# Designing a minibinder against a DUF2267 domain

A phenylalanine near the N terminus was the landmark of the site on this target, a DUF2267 domain-containing protein from Actinomycetes. Beside it lay a helical surface of aliphatic side chains, bordered by arginines, histidines and a tyrosine. The binder was a 63-residue, three-helix miniprotein.

Target sequence: MRQTHPPDFEHAIHSANIWLKAVCEALGTEDRHLAHRVLRTWLHTLRDRVTVDVAAHFAAQLPELLRGAYYDGWNPSTVPVKYDREAYVNRFVQEAKVSAEDVPRIVPAVTAVVRAHVSPGQLESALEQLPHDIRTLLLQPTTA

Starting binder: MSEEEEAFRLEELAVENGDKEALEKFVELAYKIIRYEIKDDLIRELFWDVVGNVIRQFEERNQ

Structure prediction before any mutation:
């Protein structure tokens, strides 16, 4: 019996492209691969720091194709992964291939995109589980 | 039945029933769709992530 995930590839592609374009715009770039690496890293670091239940509830807010990227490599038996701010920044440097000095600009820009596309309650539930210094980094006011 | 509907059906059989033949057919159909019907290389990468998750779910349920 088919229930919750009827296939609609055109809609799935469109939804993913809306998010990727929004990230490109937030970063001031036309490089869609960079936007994807940054968004993927943002999603993975959040996924890995929250409890399994919160991670799953947050995932339900993502477009299908980005939900696939969110779950890739997830090991729920090891979460929450207790990373500090330095390790958090380093994941962006290594995985998104950005400079450490750009992370304070990039991270809140991605947060703003995510906030615009998901339920505020689901995002807040995930953010509440982050250490204060990491949550502060994600929620910095973006500069124009 | 559209290819999209068939892919979804095969995914359900593979993951929920542990049906290895369905998994193999799912991967074959997904390869066809991704290779020949999706033009954007980044979108192809996202679809491969979905395929990878289906395979992982099958393997975890059948260990």
């Amino acid at each position: 019996m088919r229930q919750t995930h009827p296939p609609d590839f055109e809609h799935a592609i469109h939804s993913a492209n809306i998010w990727l374009k929004a990230v490109c715009e937030a970063l001031g770039t036309e490089d869609r691969h960079l936007a994807h690496r940054v968004l993927r890293t943002w999603l993975h670091t959040l996924r890995d720091r929250v409890t399994v239940d919160v991670a799953a509830h947050f995932a339900a807010q993502l477009p299908e194709l980005l939900r696939g990227a969110y779950y890739d490599g997830w090991n729920p038996s090891t979460v929450p992964v207790k990373y500090d701010r330095e390790a958090y920044v380093n994941r962006f440097v290594q995985e998104a291939k950005v400079s450490a000095e750009d992370v304070p600009r990039i991270v809140p820009a991605v947060t703003a995109v995510v906030r615009a596309h998901v339920s505020p309650g689901q995002l807040e539930s995930a953010l509440e589980q982050l250490p204060h210094d990491i949550r502060t980094l994600l929620l910095q006011p973006t500069t124009a | 039945m559209s290819e999209e509907e068939e892919a979804f059906r095969l995914e359900e059989l593979a993951v929920e029933n542990g049906d290895k033949e369905a998994l193999e057919k799912f991967v074959e159909l997904a390869y066809k769709i991704i290779r020949y019907e999706i033009k954007d290389d980044l979108i192809r990468e996202l679809f491969w992530d979905v395929v990878g998750n289906v395979i992982r779910q099958f393997e975890e349920r059948n260990q």

All structures and effects described here were predicted by computation and judged at the interface, not measured. Each round made changes to the incumbent, the best binder up to that point.

## Round 1

For E5D+I43N+F47E+R56W, predicted affinity fell far below the starting design's, and the complex could not be modelled reliably. On binder helix 3, I43 had rested against target I13, and F47 against target F9, I13 and L65. Putting an amide and a charge on that hydrophobic patch probably cost more than the changes at the peripheral E5 and R56.

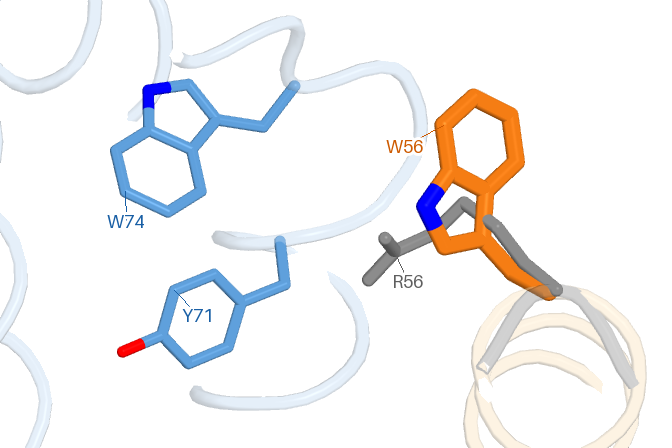
R56W near target Y71 and W74, laid onto the earlier pose, with the old side chain gray, the new one orange and target residues blue. Here and below, any dashes link polar atoms that lie close in one sampled model; the description keeps to bonds found in a majority of the models.

## Round 2

E12S+L42Q+L46Y+F47E gave much weaker computed binding and no dependable placement. Binder L42 had touched target L20, R32, H33 and H36, and L46 had met target H36, L65 and L66, while E12 had no steady partner. A polar glutamine, a bulky tyrosine and a charged glutamate may each have disrupted helix 3's nonpolar face.

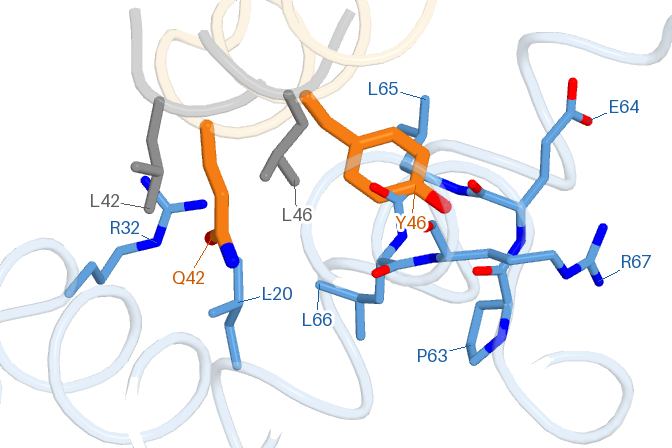
L46Y and L42Q laid onto the earlier pose, near target L20, R32, L65 and L66.

## Round 3

V50I was predicted to make a looser binder than the incumbent, with an uncertain pose. The valine had sat against target L65. Isoleucine is only one carbon larger, which suggested little spare room there.

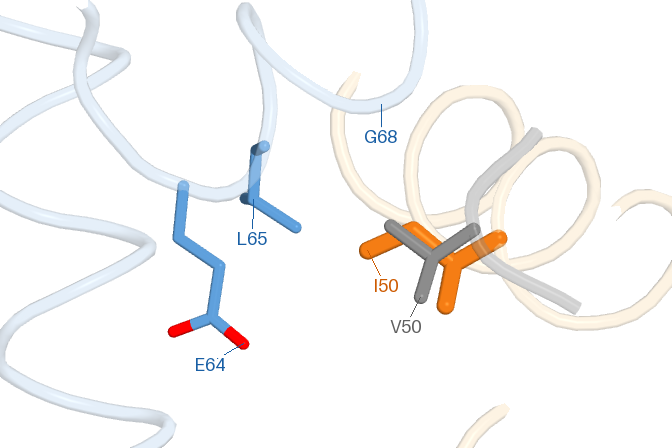
V50I with target E64, L65 and G68.

## Round 4

With N53L, the binder's modelled hold tightened greatly, and the variant became the incumbent. Both side chains lay against target Y71, but leucine can cover an aromatic ring without burying a polar amide, the likely source of the gain. Binder D49 also reached target G68, while L46 left target H36.

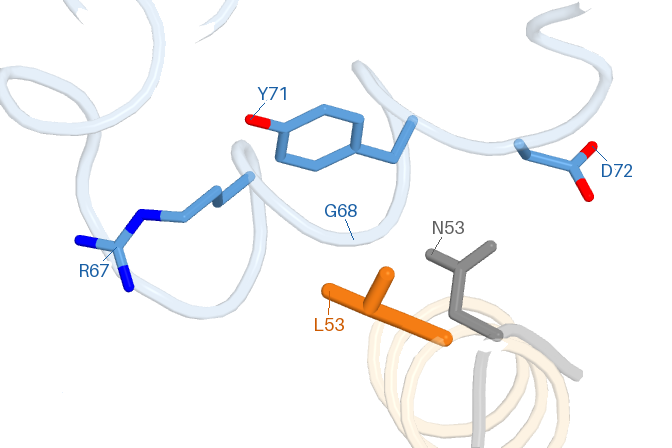
N53L with target R67, G68, Y71 and D72.

## Round 5

For D40E+F47L+D49S+V50A, predicted affinity dropped steeply and the pose became unreliable. Binder D40, in the loop before helix 3, had formed a salt bridge with target R32, and D49 another with target R40. The changes lengthened the first acid, removed the second and shrank the side chains on target L65, so no single cause stood out.

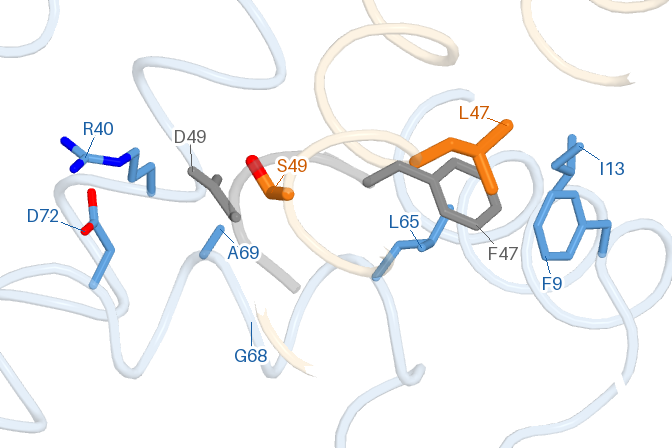
F47L and D49S with target F9, I13, R40 and L65.

## Round 6

F8D left computed binding about the same, and the incumbent stayed. Neither side chain at this helix 1 position had a lasting target contact, which probably explained why so drastic a swap was tolerated.

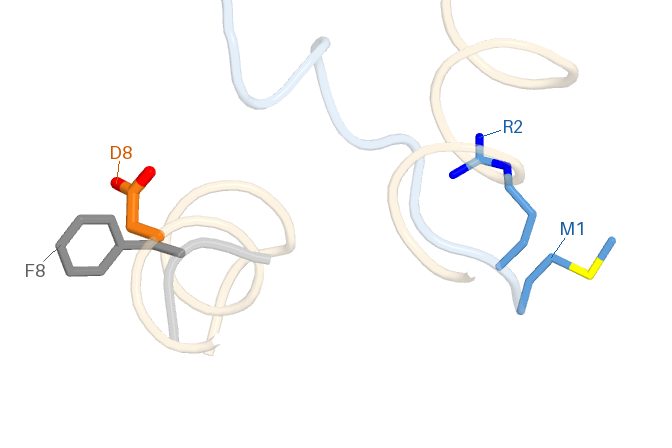
F8D with target M1 and R2.

## Round 7

E5D+F8V+F47L+D49T was predicted to be a far looser binder, with no trustworthy pose. Binder positions 5 and 8 had been clear of the target, pointing suspicion at helix 3. Threonine could not replace D49's charge pairing with target R40, though F47L remained a possible contributor.

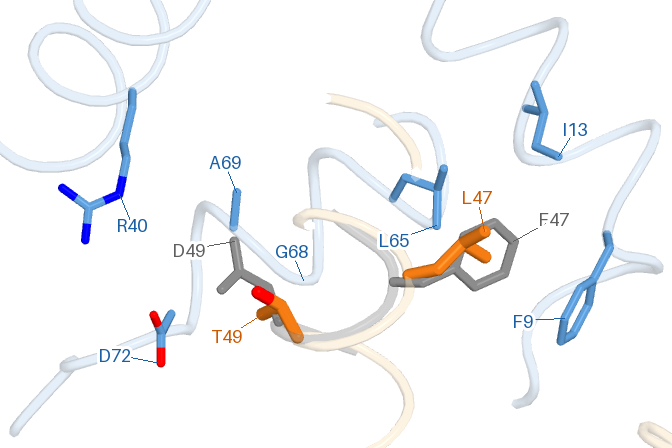
D49T and F47L with target F9, I13, R40 and L65.

## Round 8

With E12K+D40E+I43M+D49G, the modelled hold loosened sharply and the binder's position was uncertain. Glycine removed the acid facing target R40 and tends to destabilize helices. The binder residues facing target R32 and I13 changed too, so glycine's share was unknown.

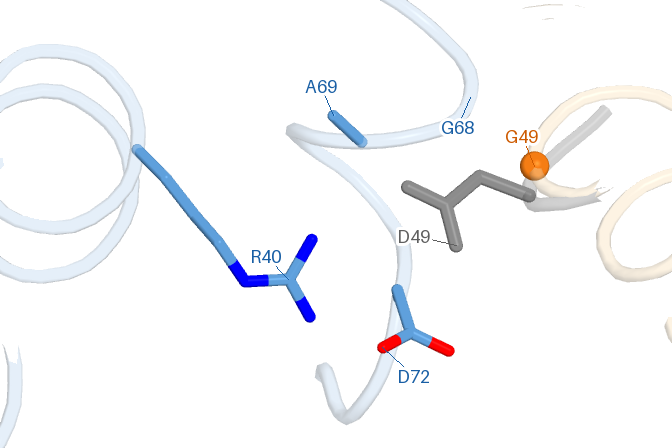
D49G laid onto the earlier pose, near target R40, G68, A69 and D72.

## Round 9

For D40Y+F47V+D49Y+V50L, predicted affinity fell a long way, without a credible complex. Tyrosines replaced the acids that had paired with target R32 and R40. Around target L65, binder position 47 shrank and position 50 grew, possibly spoiling the fit as well.

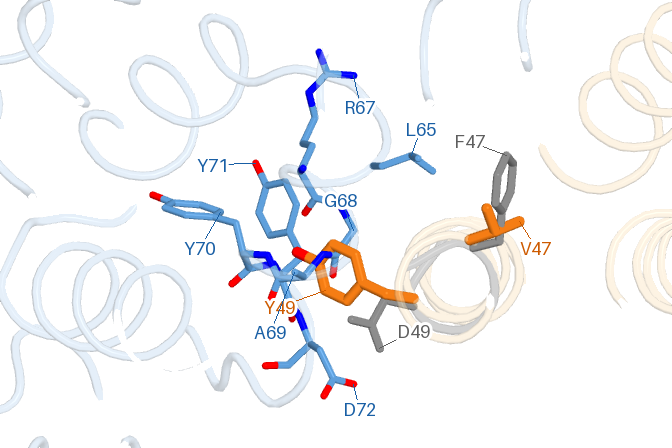
D49Y and F47V laid onto the earlier pose, near target L65, G68, A69 and D72.

## Round 10

E5D+F8M+L42I+W48S gave tighter computed binding, and all four changes were carried forward. Binder M8 now lay against target P6, which D5 grazed. Binder I42 kept target R32, H33 and H36 but lost L20, and position 48 stayed off the interface.

Elsewhere, binder I38 reached target F9 and D41 reached target H33, although E11 came near the like-charged target E64. The broader coverage may have helped, but no change could be credited alone.

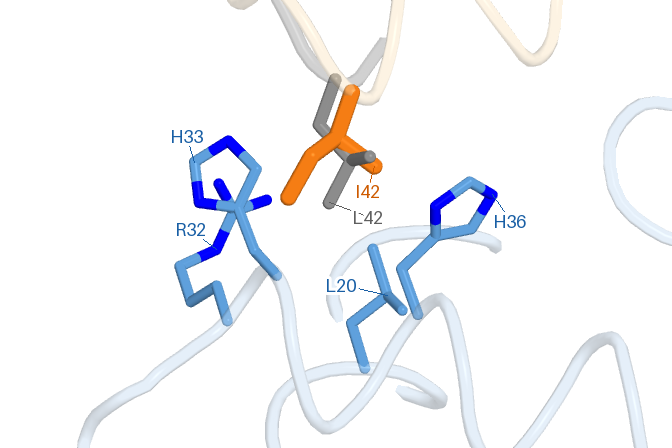
L42I with target L20, R32, H33 and H36.

## Round 11

E4D+D41N+I42V+F47L was predicted to bind more loosely than the incumbent. Binder E4 had hydrogen-bonded to target H5 and touched P6 and F9, whereas D4 lost these and sat near the acidic target E10. Binder N41 gave up the hydrogen bond to target H33, V42 kept its partners, and L47 lost target I13. Binder I38 also left target F9, so several small losses may have added up.

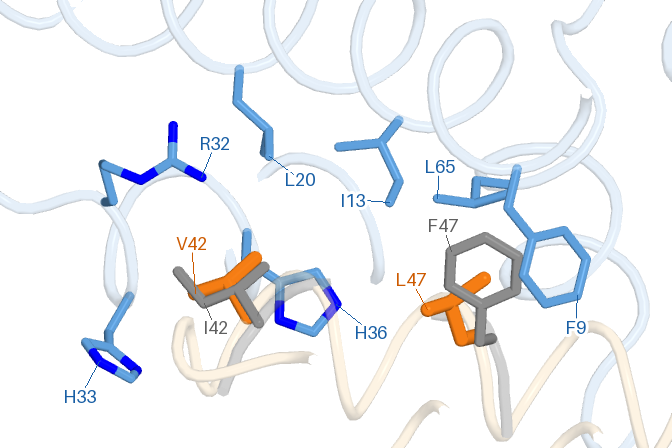
I42V and F47L with target F9, I13, R32, H33, H36 and L65.

## Round 12

With E11G+E37V, the modelled hold tightened, and this pair entered the incumbent. Glycine removed the binder acid near target E64, plausibly relieving repulsion. On helix 2, E37 had only brushed target H5, and V37 had no steady partner. Binder D5 gained a hydrogen bond to the backbone of target F9 and M8 settled against that residue, while F47 lost target I13. Either change could have contributed.

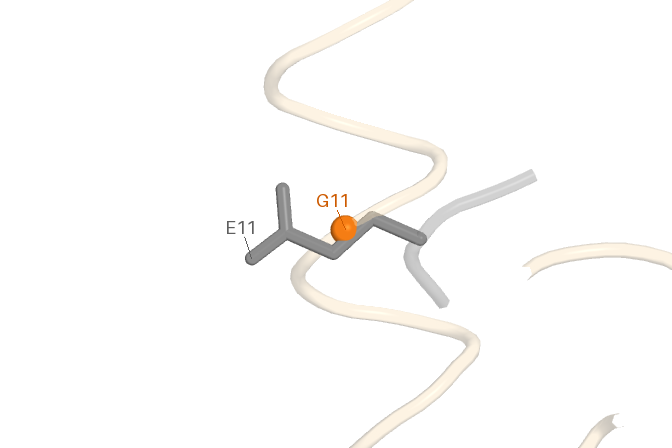
E11G, with no target residue close enough to be drawn.

## Round 13

For M8F+V37K+S48R+L53N, predicted affinity fell heavily. Binder L53 had by now spanned target R67, G68 and Y71, but asparagine kept only Y71. Given round 4, this reversal was the likeliest cause. Binder F8 traded target P7 for D8 and A12 while keeping F9, and K37 and R48 stayed clear of the target.

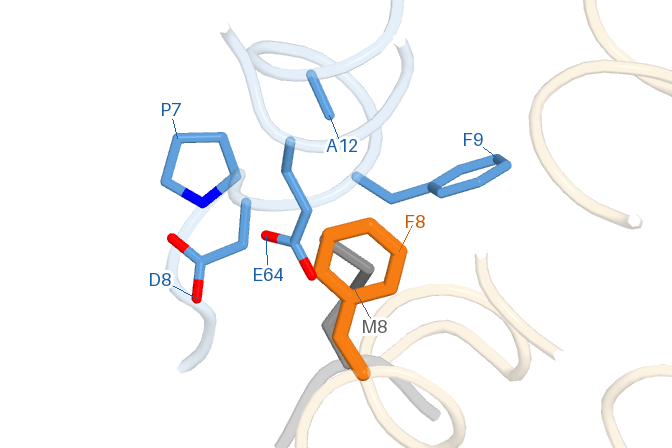
M8F with target P7, D8, F9 and A12.

## Round 14

E12R+I38T gave weaker computed binding. Binder I38, in the loop, had leaned on target F9, but the smaller, polar threonine merely skimmed target I13. Binder R12 lost a faint contact with target P7. Binder D5 and M8 also let go of target F9, and L53 of target R67, though F47 regained target I13. Thinner cover of target F9 was a plausible explanation.

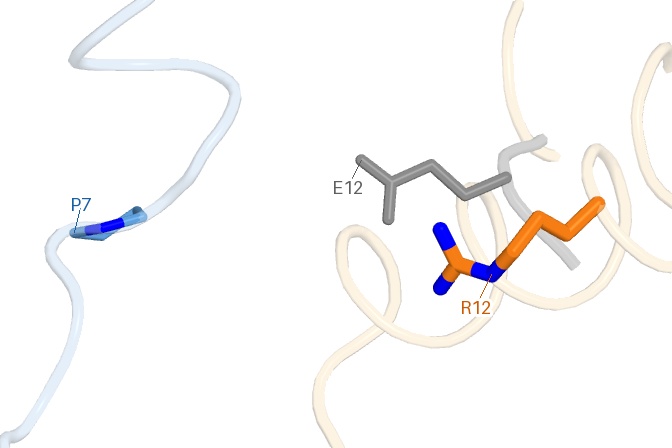
E12R with target P7.

## Round 15

I42V+E45D+D49N+V50I was predicted to be a looser binder. Binder N49 reduced the salt bridge with target R40 to a hydrogen bond, though it also removed a like charge near target D72. Binder I50 added target E64 while F47 lost target L65, consistent with the crowding suspected in round 3. Binder V42 added target L20 and D45 stayed on target H36, but D41 lost its hydrogen bond to target H33.

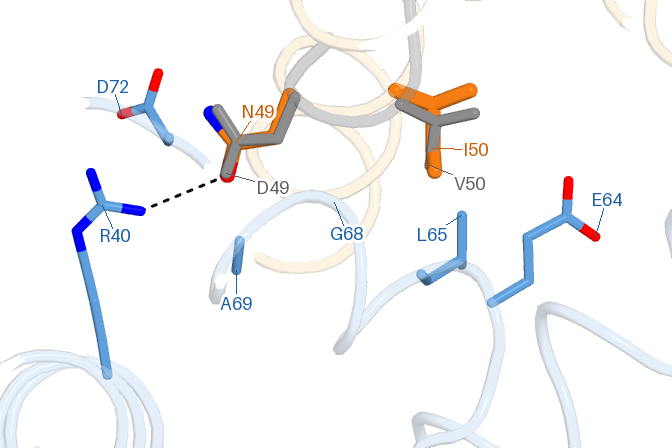
D49N and V50I with target R40, E64, L65 and D72.

## Round 16

With I43L+F47L, the modelled hold was essentially unchanged, and the incumbent stayed. Binder L43 still met target I13, and L47 still met target F9 and L65. An aromatic ring was apparently dispensable here, hinting that earlier variants containing F47L had suffered mainly from their other changes.

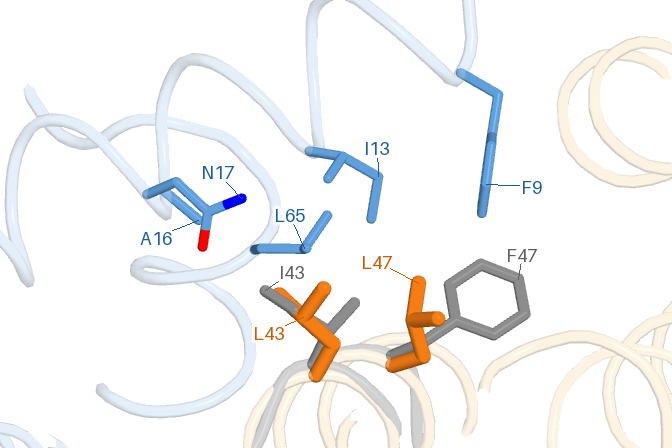
I43L and F47L with target F9, I13 and L65.

## Round 17

For I42R+E45R+D49E+L53I, predicted affinity plunged and no pose could be trusted. The new arginines replaced binder residues that had faced target R32, H33 and H36, where added positive charge was probably unwelcome. D49E lengthened the acid paired with target R40, and L53I altered the shape against target Y71, with effects that could not be separated.

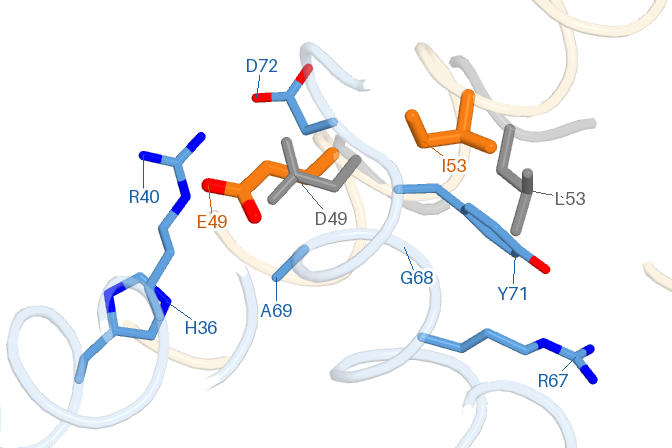
D49E and L53I with target R40, R67, G68 and Y71.

## Round 18

E4P+R9L+E12Q+K25R left computed binding roughly level and was not kept. Binder P4 touched target F9 as glutamate had, and position 9 still grazed target P7. Binder Q12 shifted a glancing contact from target P7 to Q3, and position 25 remained away from the interface.

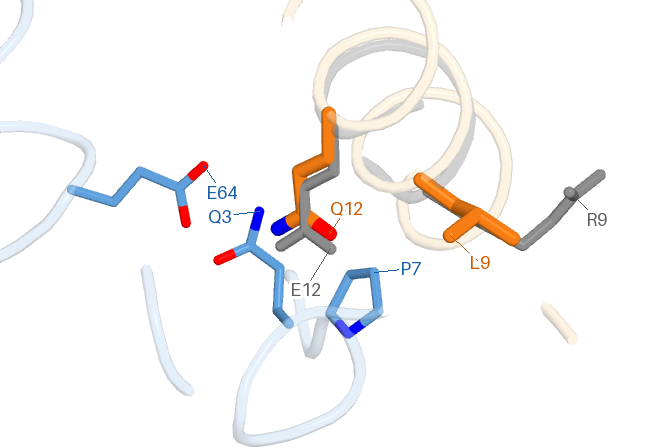
E12Q and R9L with target Q3, P7 and E64.

## Round 19

R9L alone was predicted to bind about as tightly as the incumbent and was not adopted. Leucine sat more fully against target P7 than arginine had, but this contact at the rim apparently added little.

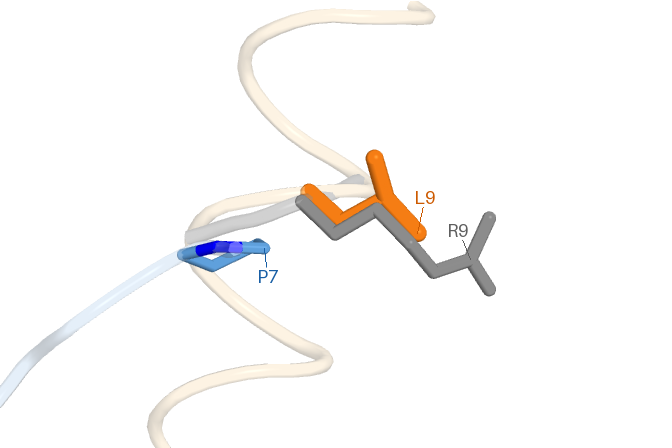
R9L with target P7.

## The final design and what the target wants

The best design came from round 12 and carried E5D+F8M+E11G+E37V+L42I+W48S+N53L. It was predicted to bind far better than the start, with a confidently modelled interface.

Final binder: MSEEDEAMRLGELAVENGDKEALEKFVELAYKIIRYVIKDDIIRELFSDVVGLVIRQFEERNQ

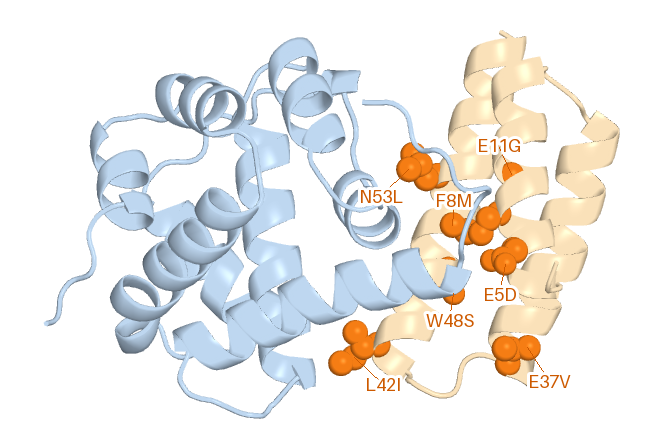
The final complex, with the target pale blue, the binder pale orange and side chains differing from the start as orange spheres.

The predictions favored a nonpolar face on binder helix 3: I42 against target R32, H33 and H36, isoleucine or leucine at 43 against target I13, L46 against target L65 and L66, and phenylalanine or leucine at 47 against target F9 and L65. The clearest preferences, each tested alone, were leucine over asparagine at 53, against target Y71, and valine over isoleucine at 50, against target L65.

Around that face, the favored designs kept aspartates at binder positions 40, 41 and 49, facing target R32, H33 and R40, although these were only ever changed in combination. They also surrounded target F9 with binder M8, I33 and I38, and hydrogen-bonded its backbone through D5.

The predictions argued against polar or charged residues on the nonpolar face, extra bulk at position 50 and loss of the salt bridges. More tentatively, they disfavored arginines near the target's basic edge and an acid at position 11, near target E64.